The target is a DUF4174 domain-containing protein from Winogradskyella.

Target sequence: MKYVVLTLLFSSCLFAQDTNAHLWKERVIIISGNEAARDTIDAQFHRFESQLKELRDRKLVIYRCINKFCVYYDSKSKPKMFNREETSENFSISLFGLDGGKKFSSTEVIESNVIFNLVDSMPMRRQELRNKQN

Starting nanobody (VHH), numbered sequentially like the target: QVQLVESGGGLVQPGGSLRLSCAASGFNFEILPMGWYRQAPGKQRELVARFANDDLTEYADSVKGRFTISGDNAKNTVYLQMNSLKPEDTAVYYCNALAVLRGRPFGADYYWGQGTQVTVSS

This is the structural model for those sequences.
């Protein structure tokens, strides 16, 4: 219930179009904030910039949003722009699992390993790793 | 790499108009949103307007109805039409663009022009 209400209220215009496309395909990182948070958003994004292999291996994609402008990165194709509702909220980073549920959020910049370790603890991730053995 | 060149600044009287232009050039990049920021003496740089396409623009509240951003994505160029100029619009106006590197995994950075002075004075 909480997941459904949050998804509909908080991100329905932006995330309904793009996060539904990710269900059971990719895990989603959303790095977002208002214009005042731009440098913090950039700092967080750059913590993932050198982690392409780790992102791909965990099926992670990234949305980078400053106010109503969002850019989507899947590390395979060129980034795409789209819009969302403008926000007065400052910086946040969130992780959504394969089921579309929010698994993590922070209002402070985190190291990329925080996300990777959390993903590695998930049942679907453990199944992925078992499927790669031998 | 990516170079942003602004033009069109100058001195105008209150109520006047100016049109700023910014062209991005470079090698192996794609430009996503472009925009204009301004910085008055002693103040922080602030967003004025941002353009991605005709349906996706953003304006600071202080310029809505007076300034219009537009662009030509084929030319990597953005324009700022500034009407009904006021003394408080006096600032250096900076072009800004998010550029995505072709051939580099997961690369995107903001680039800035040198700025063009706009002065509104009677």

All binding outcomes here are predictions from modeled target–binder complexes, with neither structures nor binding measured.

The first design is E30→I/F106→Y/G107→D. In the binder, E30 of CDR1 forms a salt bridge with target K78. In CDR3, F106 nestles among target F45, E49, L52, L55, I62, Y73 and S75, and G107 grazes E49. If these mutations are introduced, predicted binding stays about the same, so the starting nanobody remains the running best. I30 rests against K78. Y106 gives up F45 and E49 but hydrogen-bonds to the S75 backbone, while D107 puts a negative charge beside E49. Gains and losses may cancel.

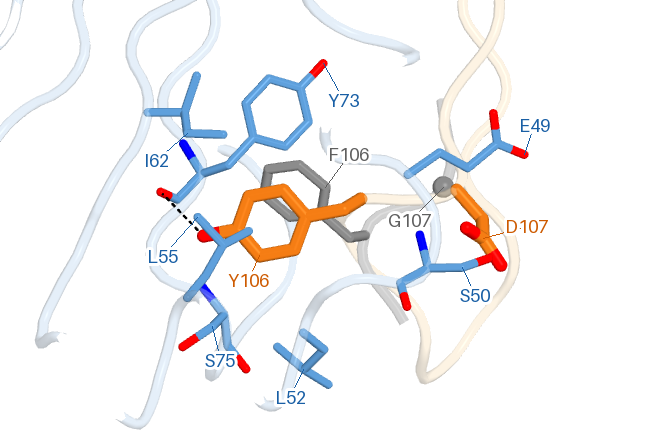
F106→Y/G107→D near target E49, L52, L55, I62, Y73 and S75, with old side chains gray, new ones orange and target residues blue. Here and below, any dashes link polar atoms that lie close in one sampled model; the text follows the consensus of the predictions, so the two can differ.

E30→S/A52→F/A108→L changes all three CDRs. E30 pairs with target K78, A52 lies against target F69 and M81, and A108 touches target Y73. The binder with these mutations is a far weaker predicted hit than the running best. It has no reliable modeled placement. Enlarging two alanines already in contact could cause crowding, though no single mutation can be blamed.

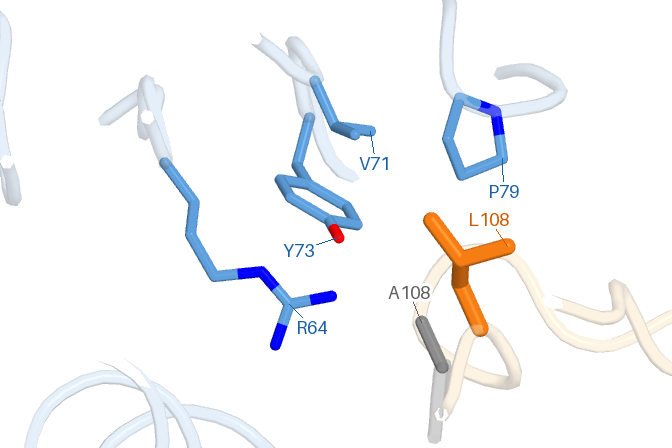
A108→L with target R64, V71, Y73 and P79.

A52→L/T57→Y alters CDR2, where A52 meets target F69 and M81 and the T57 backbone hydrogen-bonds to target K68. According to the prediction, this variant binds far worse than the running best. Its position on the target is uncertain. A second failure with a larger residue at 52 suggests limited room there, but Y57 could also be responsible.

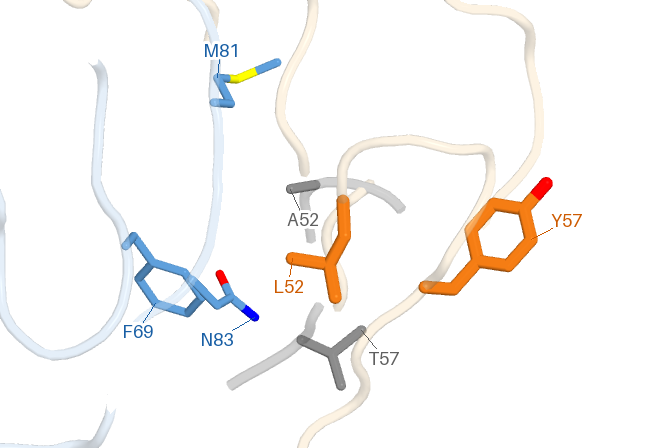
A52→L/T57→Y with target F69, M81 and N83.

Consider D109→Y. This CDR3 aspartate hydrogen-bonds to target H46 but sits close to the similarly charged target E49. The mutation helps predicted binding and joins the running best. Y109 lies against both H46 and E49 and hydrogen-bonds to E49, and the backbone of binder A108 gains a hydrogen bond to H46. The likely benefit is that a neutral ring removes the repulsion, covers more of the target helix and offers its glutamate a donor.

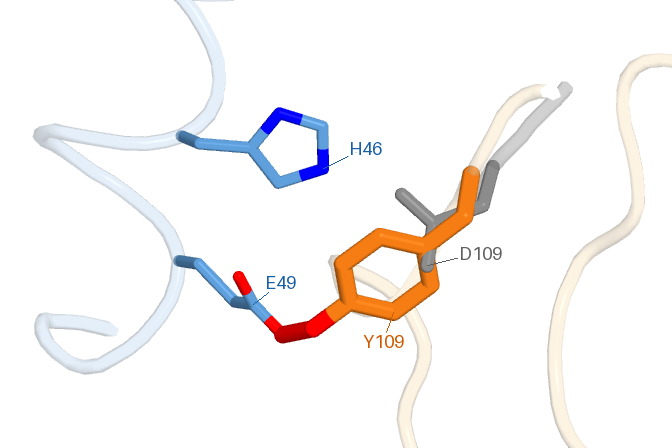
D109→Y with target H46 and E49.

F106→H replaces the CDR3 ring that reaches a largely hydrophobic target pocket, lined by F45, L52, L55, I62 and Y73 and bordered by E49 and S75. If it is introduced, predicted binding weakens. H106 keeps L52, L55, Y73 and S75 but loses F45, E49 and I62, and the hydrogen bond from binder T57 to target K68 also goes. The smaller, more polar ring probably fills the pocket less well.

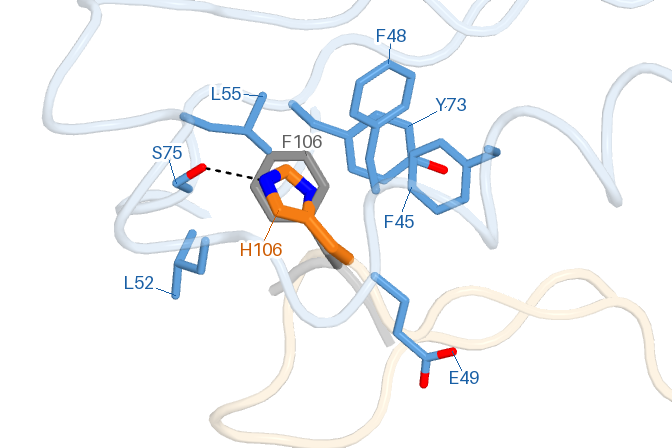
F106→H with target F45, E49, L52, L55, Y73 and S75.

In G107→T/Y110→I, the CDR3 glycine only brushes target E49, while the tyrosine leans on target R38 and I66. The binder with this pair is a much weaker predicted hit than the running best. No dependable complex emerges. Isoleucine may lack the reach and flat face of tyrosine, or branched threonine may strain the loop.

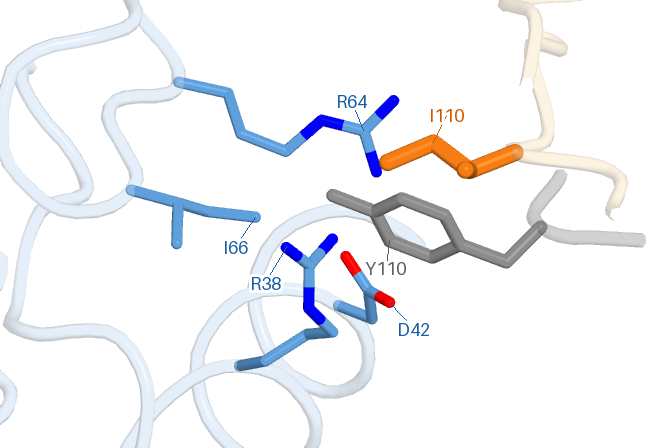
Y110→I with target R38, D42, R64 and I66.

L32→E/F51→Y/F106→S involves binder L32, which touches target V71, F51, which hardly meets target F69, and F106, in its pocket. According to the prediction, the variant binds far worse than the running best. The model cannot place it convincingly. Two hydrophobic contact residues become charged or polar at once, which plausibly leaves nonpolar target surface without suitable partners.

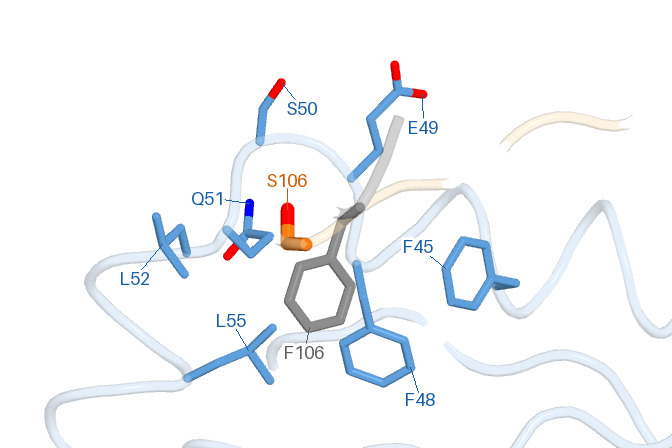
F106→S with target F45, F48, E49, L52 and L55.

Take Y110→G, which removes the CDR3 side chain resting on target R38 and I66. It badly hurts predicted binding. No trustworthy arrangement is found, and this time one mutation accounts for the loss. The tyrosine appears to be an anchor, although glycine may also make the loop too flexible.

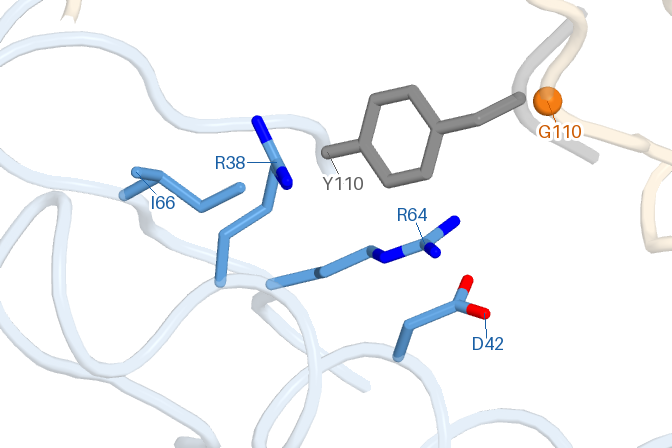
Y110→G laid onto the earlier design's pose, with target R38, D42, R64 and I66.

E30→S/F51→L changes the CDR1 glutamate paired with target K78 and the CDR2 phenylalanine that skims target F69. If both are introduced, predicted binding improves, and this design becomes the running best. Neither new residue touches the target consistently. Elsewhere, binder L32 trades target V71 for P79, L56 gains M81 and L98 gains V71, while framework Y37 and L47 lose some packing. The benefit may be an indirect settling of the loops, and it cannot be assigned to either mutation. The K78 salt bridge is evidently dispensable.

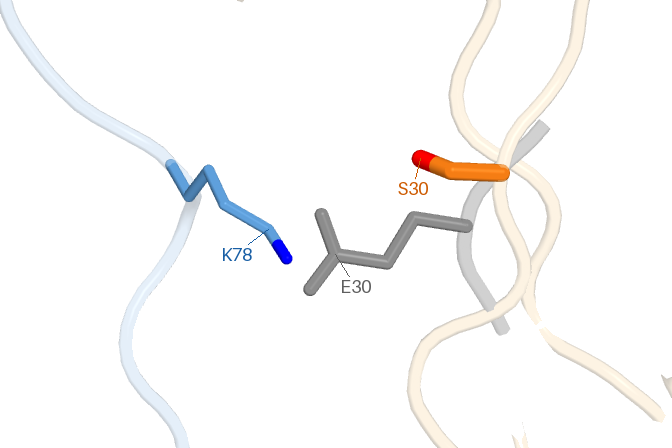
E30→S with target K78.

A52→L/F106→G/Y110→D acts on three contact residues. Binder A52 touches target F69 and M81, F106 fills its pocket, and Y110 now lies against target R64 and I66. The binder with all three is a far weaker predicted hit than the running best. Its placement is unresolved. Losing both aromatic anchors is a likely cause, and an aspartate near the target's arginines does not rescue it.

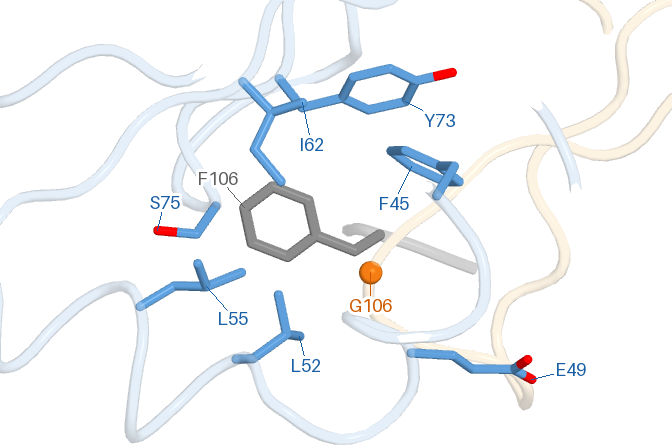
F106→G with target F45, E49, L52, L55, I62, Y73 and S75.

R50→K keeps the charge of a CDR2 residue that, in the running best, lies on target F69 and near the positive target R38. According to the prediction, the variant binds much worse than the running best. K50 retains both neighbors and even forms a salt bridge with target E35. However, binder E58 moves close to the like charge of E35, and binder L32, P33 and L56 each lose a contact. These changes hardly explain so large a drop, but arginine's flat guanidinium group may support the interface in a way lysine cannot.

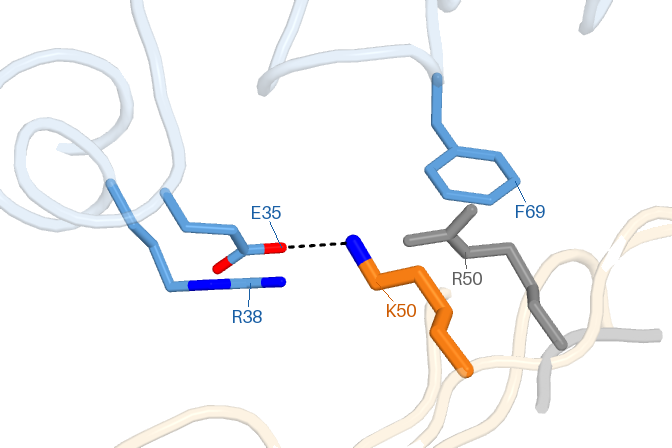
R50→K with target E35, R38 and F69.

Now take F106→P/Y110→F, at the CDR3 residues that occupy the hydrophobic pocket and touch target R64 and I66, respectively. The pair greatly hurts predicted binding. The model settles on no clear complex. Proline removes the pocket's aromatic ring and restricts the backbone, which could be enough, so the value of the Y110 hydroxyl remains unknown.

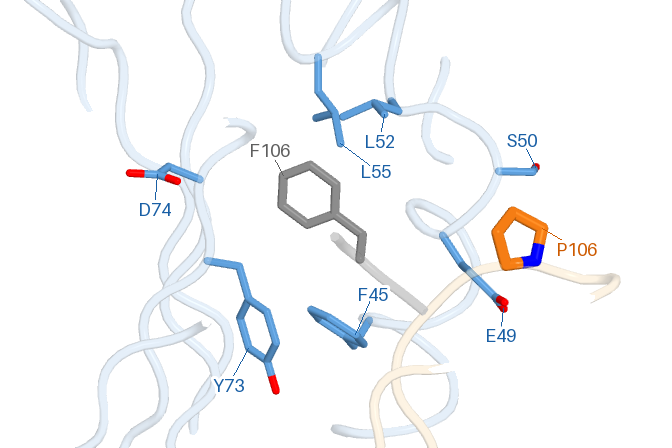
F106→P laid onto the earlier design's pose, with target F45, L52, L55 and Y73.

P105→I/Y110→R also changes CDR3, where P105 touches target L52 and Y110 meets target R64 and I66. If these are introduced, predicted binding weakens sharply. I105 lies against target S75, K76 and S77 instead. R110 forms a salt bridge with target D42 but comes close to R38 and R64. Repulsion from those arginines may outweigh the new pairing, and losing proline may reshape the loop.

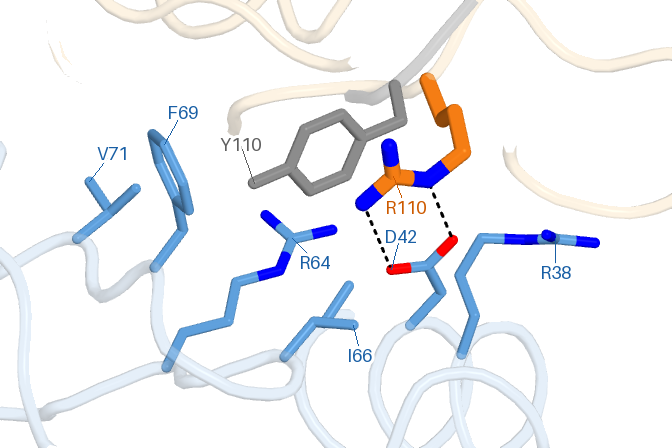
Y110→R with target R38, D42, R64 and I66.

In N28→T/P33→F/N53→S, binder N28 has no lasting target contact, P33 sits on target F69 and M81, and N53 just reaches M81. The binder with this set is a stronger predicted hit and takes over as the running best. F33 meets the same two target residues, while T28 and S53 make no stable contact. The binder shifts, restoring the packing of L32 on target V71, Y37 on R38 and L47 on E35. Binder R50 moves away from R38, and L56 loses target M81 and F82. A larger hydrophobic ring at 33 plausibly suits this patch, but its effect is not isolated.

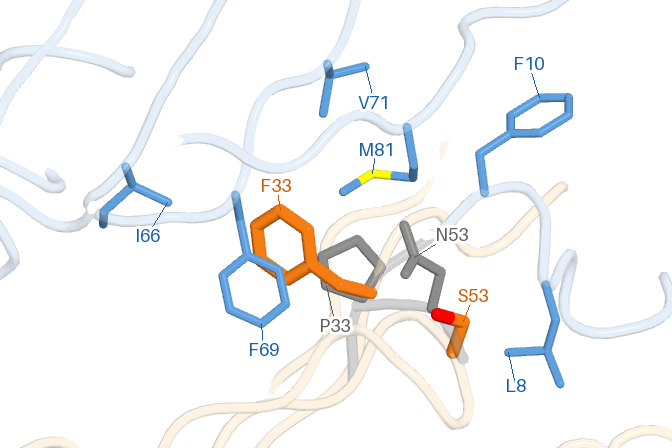
P33→F/N53→S, with the old binder laid onto the new pose, near target F69, V71 and M81.

L32→F/Y109→L/Y110→K replaces binder L32, against target V71, P79 and M81, Y109, against H46 and E49, and Y110, now against R38 and D42. According to the prediction, the variant binds far worse than the running best. It cannot be positioned reliably. Leucine cannot make the hydrogen bond to E49, lysine would bring positive charge toward R38, and F32 may be too bulky. Any of these could contribute.

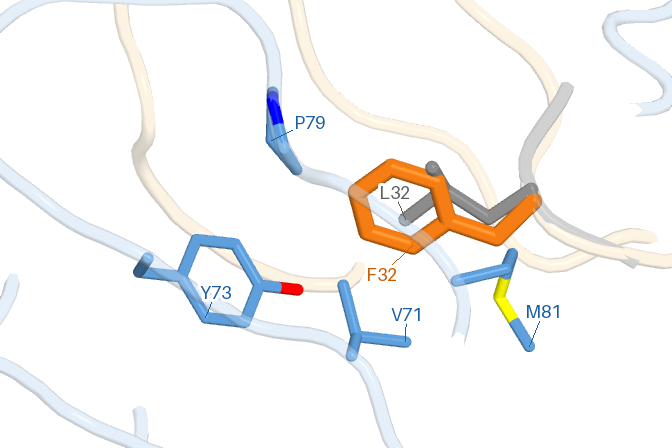
L32→F laid onto the earlier design's pose, with target V71, Y73, P79 and M81.

Consider G107→R, at the CDR3 glycine that scarcely contacts target E49. It leaves predicted binding about the same and is not carried forward. R107 lies along E49 and forms a salt bridge with it. The pairing may only repay the cost of desolvating and ordering a long side chain. The earlier design containing D107 also tied, suggesting that charge matters little here.

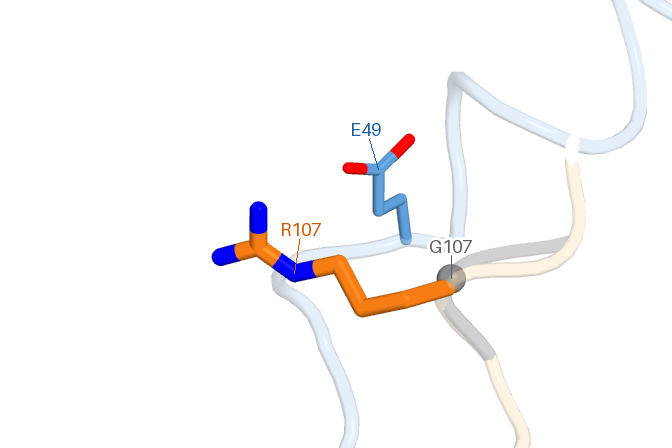
G107→R with target E49.

F29→I/R50→F/G107→Y spans the three CDRs. Binder F29 grazes target K2 and V4, R50 now forms a salt bridge with target E35 and touches I66 and F69, and G107 brushes E49. If these are introduced, predicted binding weakens greatly. I29 makes no persistent contact, F50 keeps only F69, and Y107 rests on E49. The binder shifts, and its Y37 loses both the hydrogen bond to E35 and its packing on R38. Together with the lysine result, this points to the loss of arginine at 50, though the other mutations may contribute.

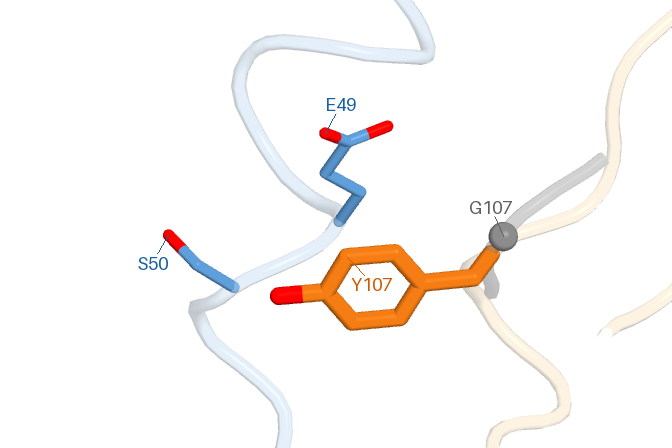
G107→Y with target E49 and S50.

The overall best design carries N28→T/E30→S/P33→F/F51→L/N53→S/D109→Y. It is predicted to bind far better than the starting nanobody, and its interface is modeled with confidence.

Final sequence: QVQLVESGGGLVQPGGSLRLSCAASGFTFSILFMGWYRQAPGKQRELVARLASDDLTEYADSVKGRFTISGDNAKNTVYLQMNSLKPEDTAVYYCNALAVLRGRPFGAYYYWGQGTQVTVSS

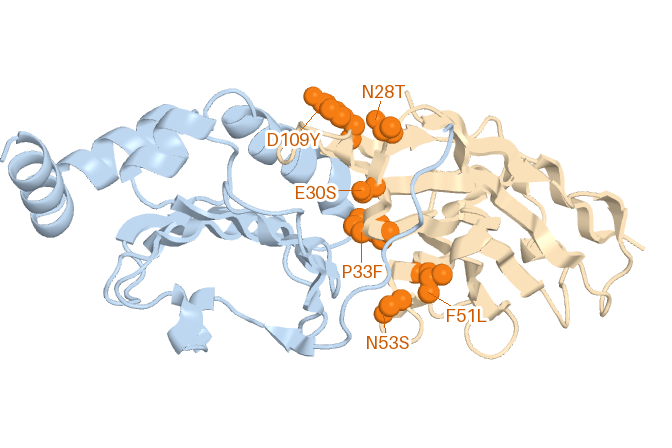
The whole final complex, with the target pale blue, the binder pale orange and side chains that differ from the start as orange spheres.

Against this target, the predictions favor three aromatic residues in CDR3: F106 in the pocket of target F45, L52, L55, I62 and Y73, Y109 against H46 and E49, and Y110 beside R38 and D42. They also favor hydrophobic cover of target F69, V71, P79 and M81, supplied by binder L32, F33 and A52, although the evidence for each comes from combined mutations. Binder position 50 prefers arginine, which in the best design pairs with target E35 alongside the hydrogen bond from framework Y37.

The predictions disfavor smaller, more polar residues at binder 106, glycine at 110, aspartate at 109 and lysine at 50. Designs with a bulkier residue at 52 or a charge at 110 also fare poorly, though always alongside other mutations. Salt bridges from binder 30 to target K78 or from 107 to E49 appear optional, and are lower priorities than keeping the aromatic anchors and R50.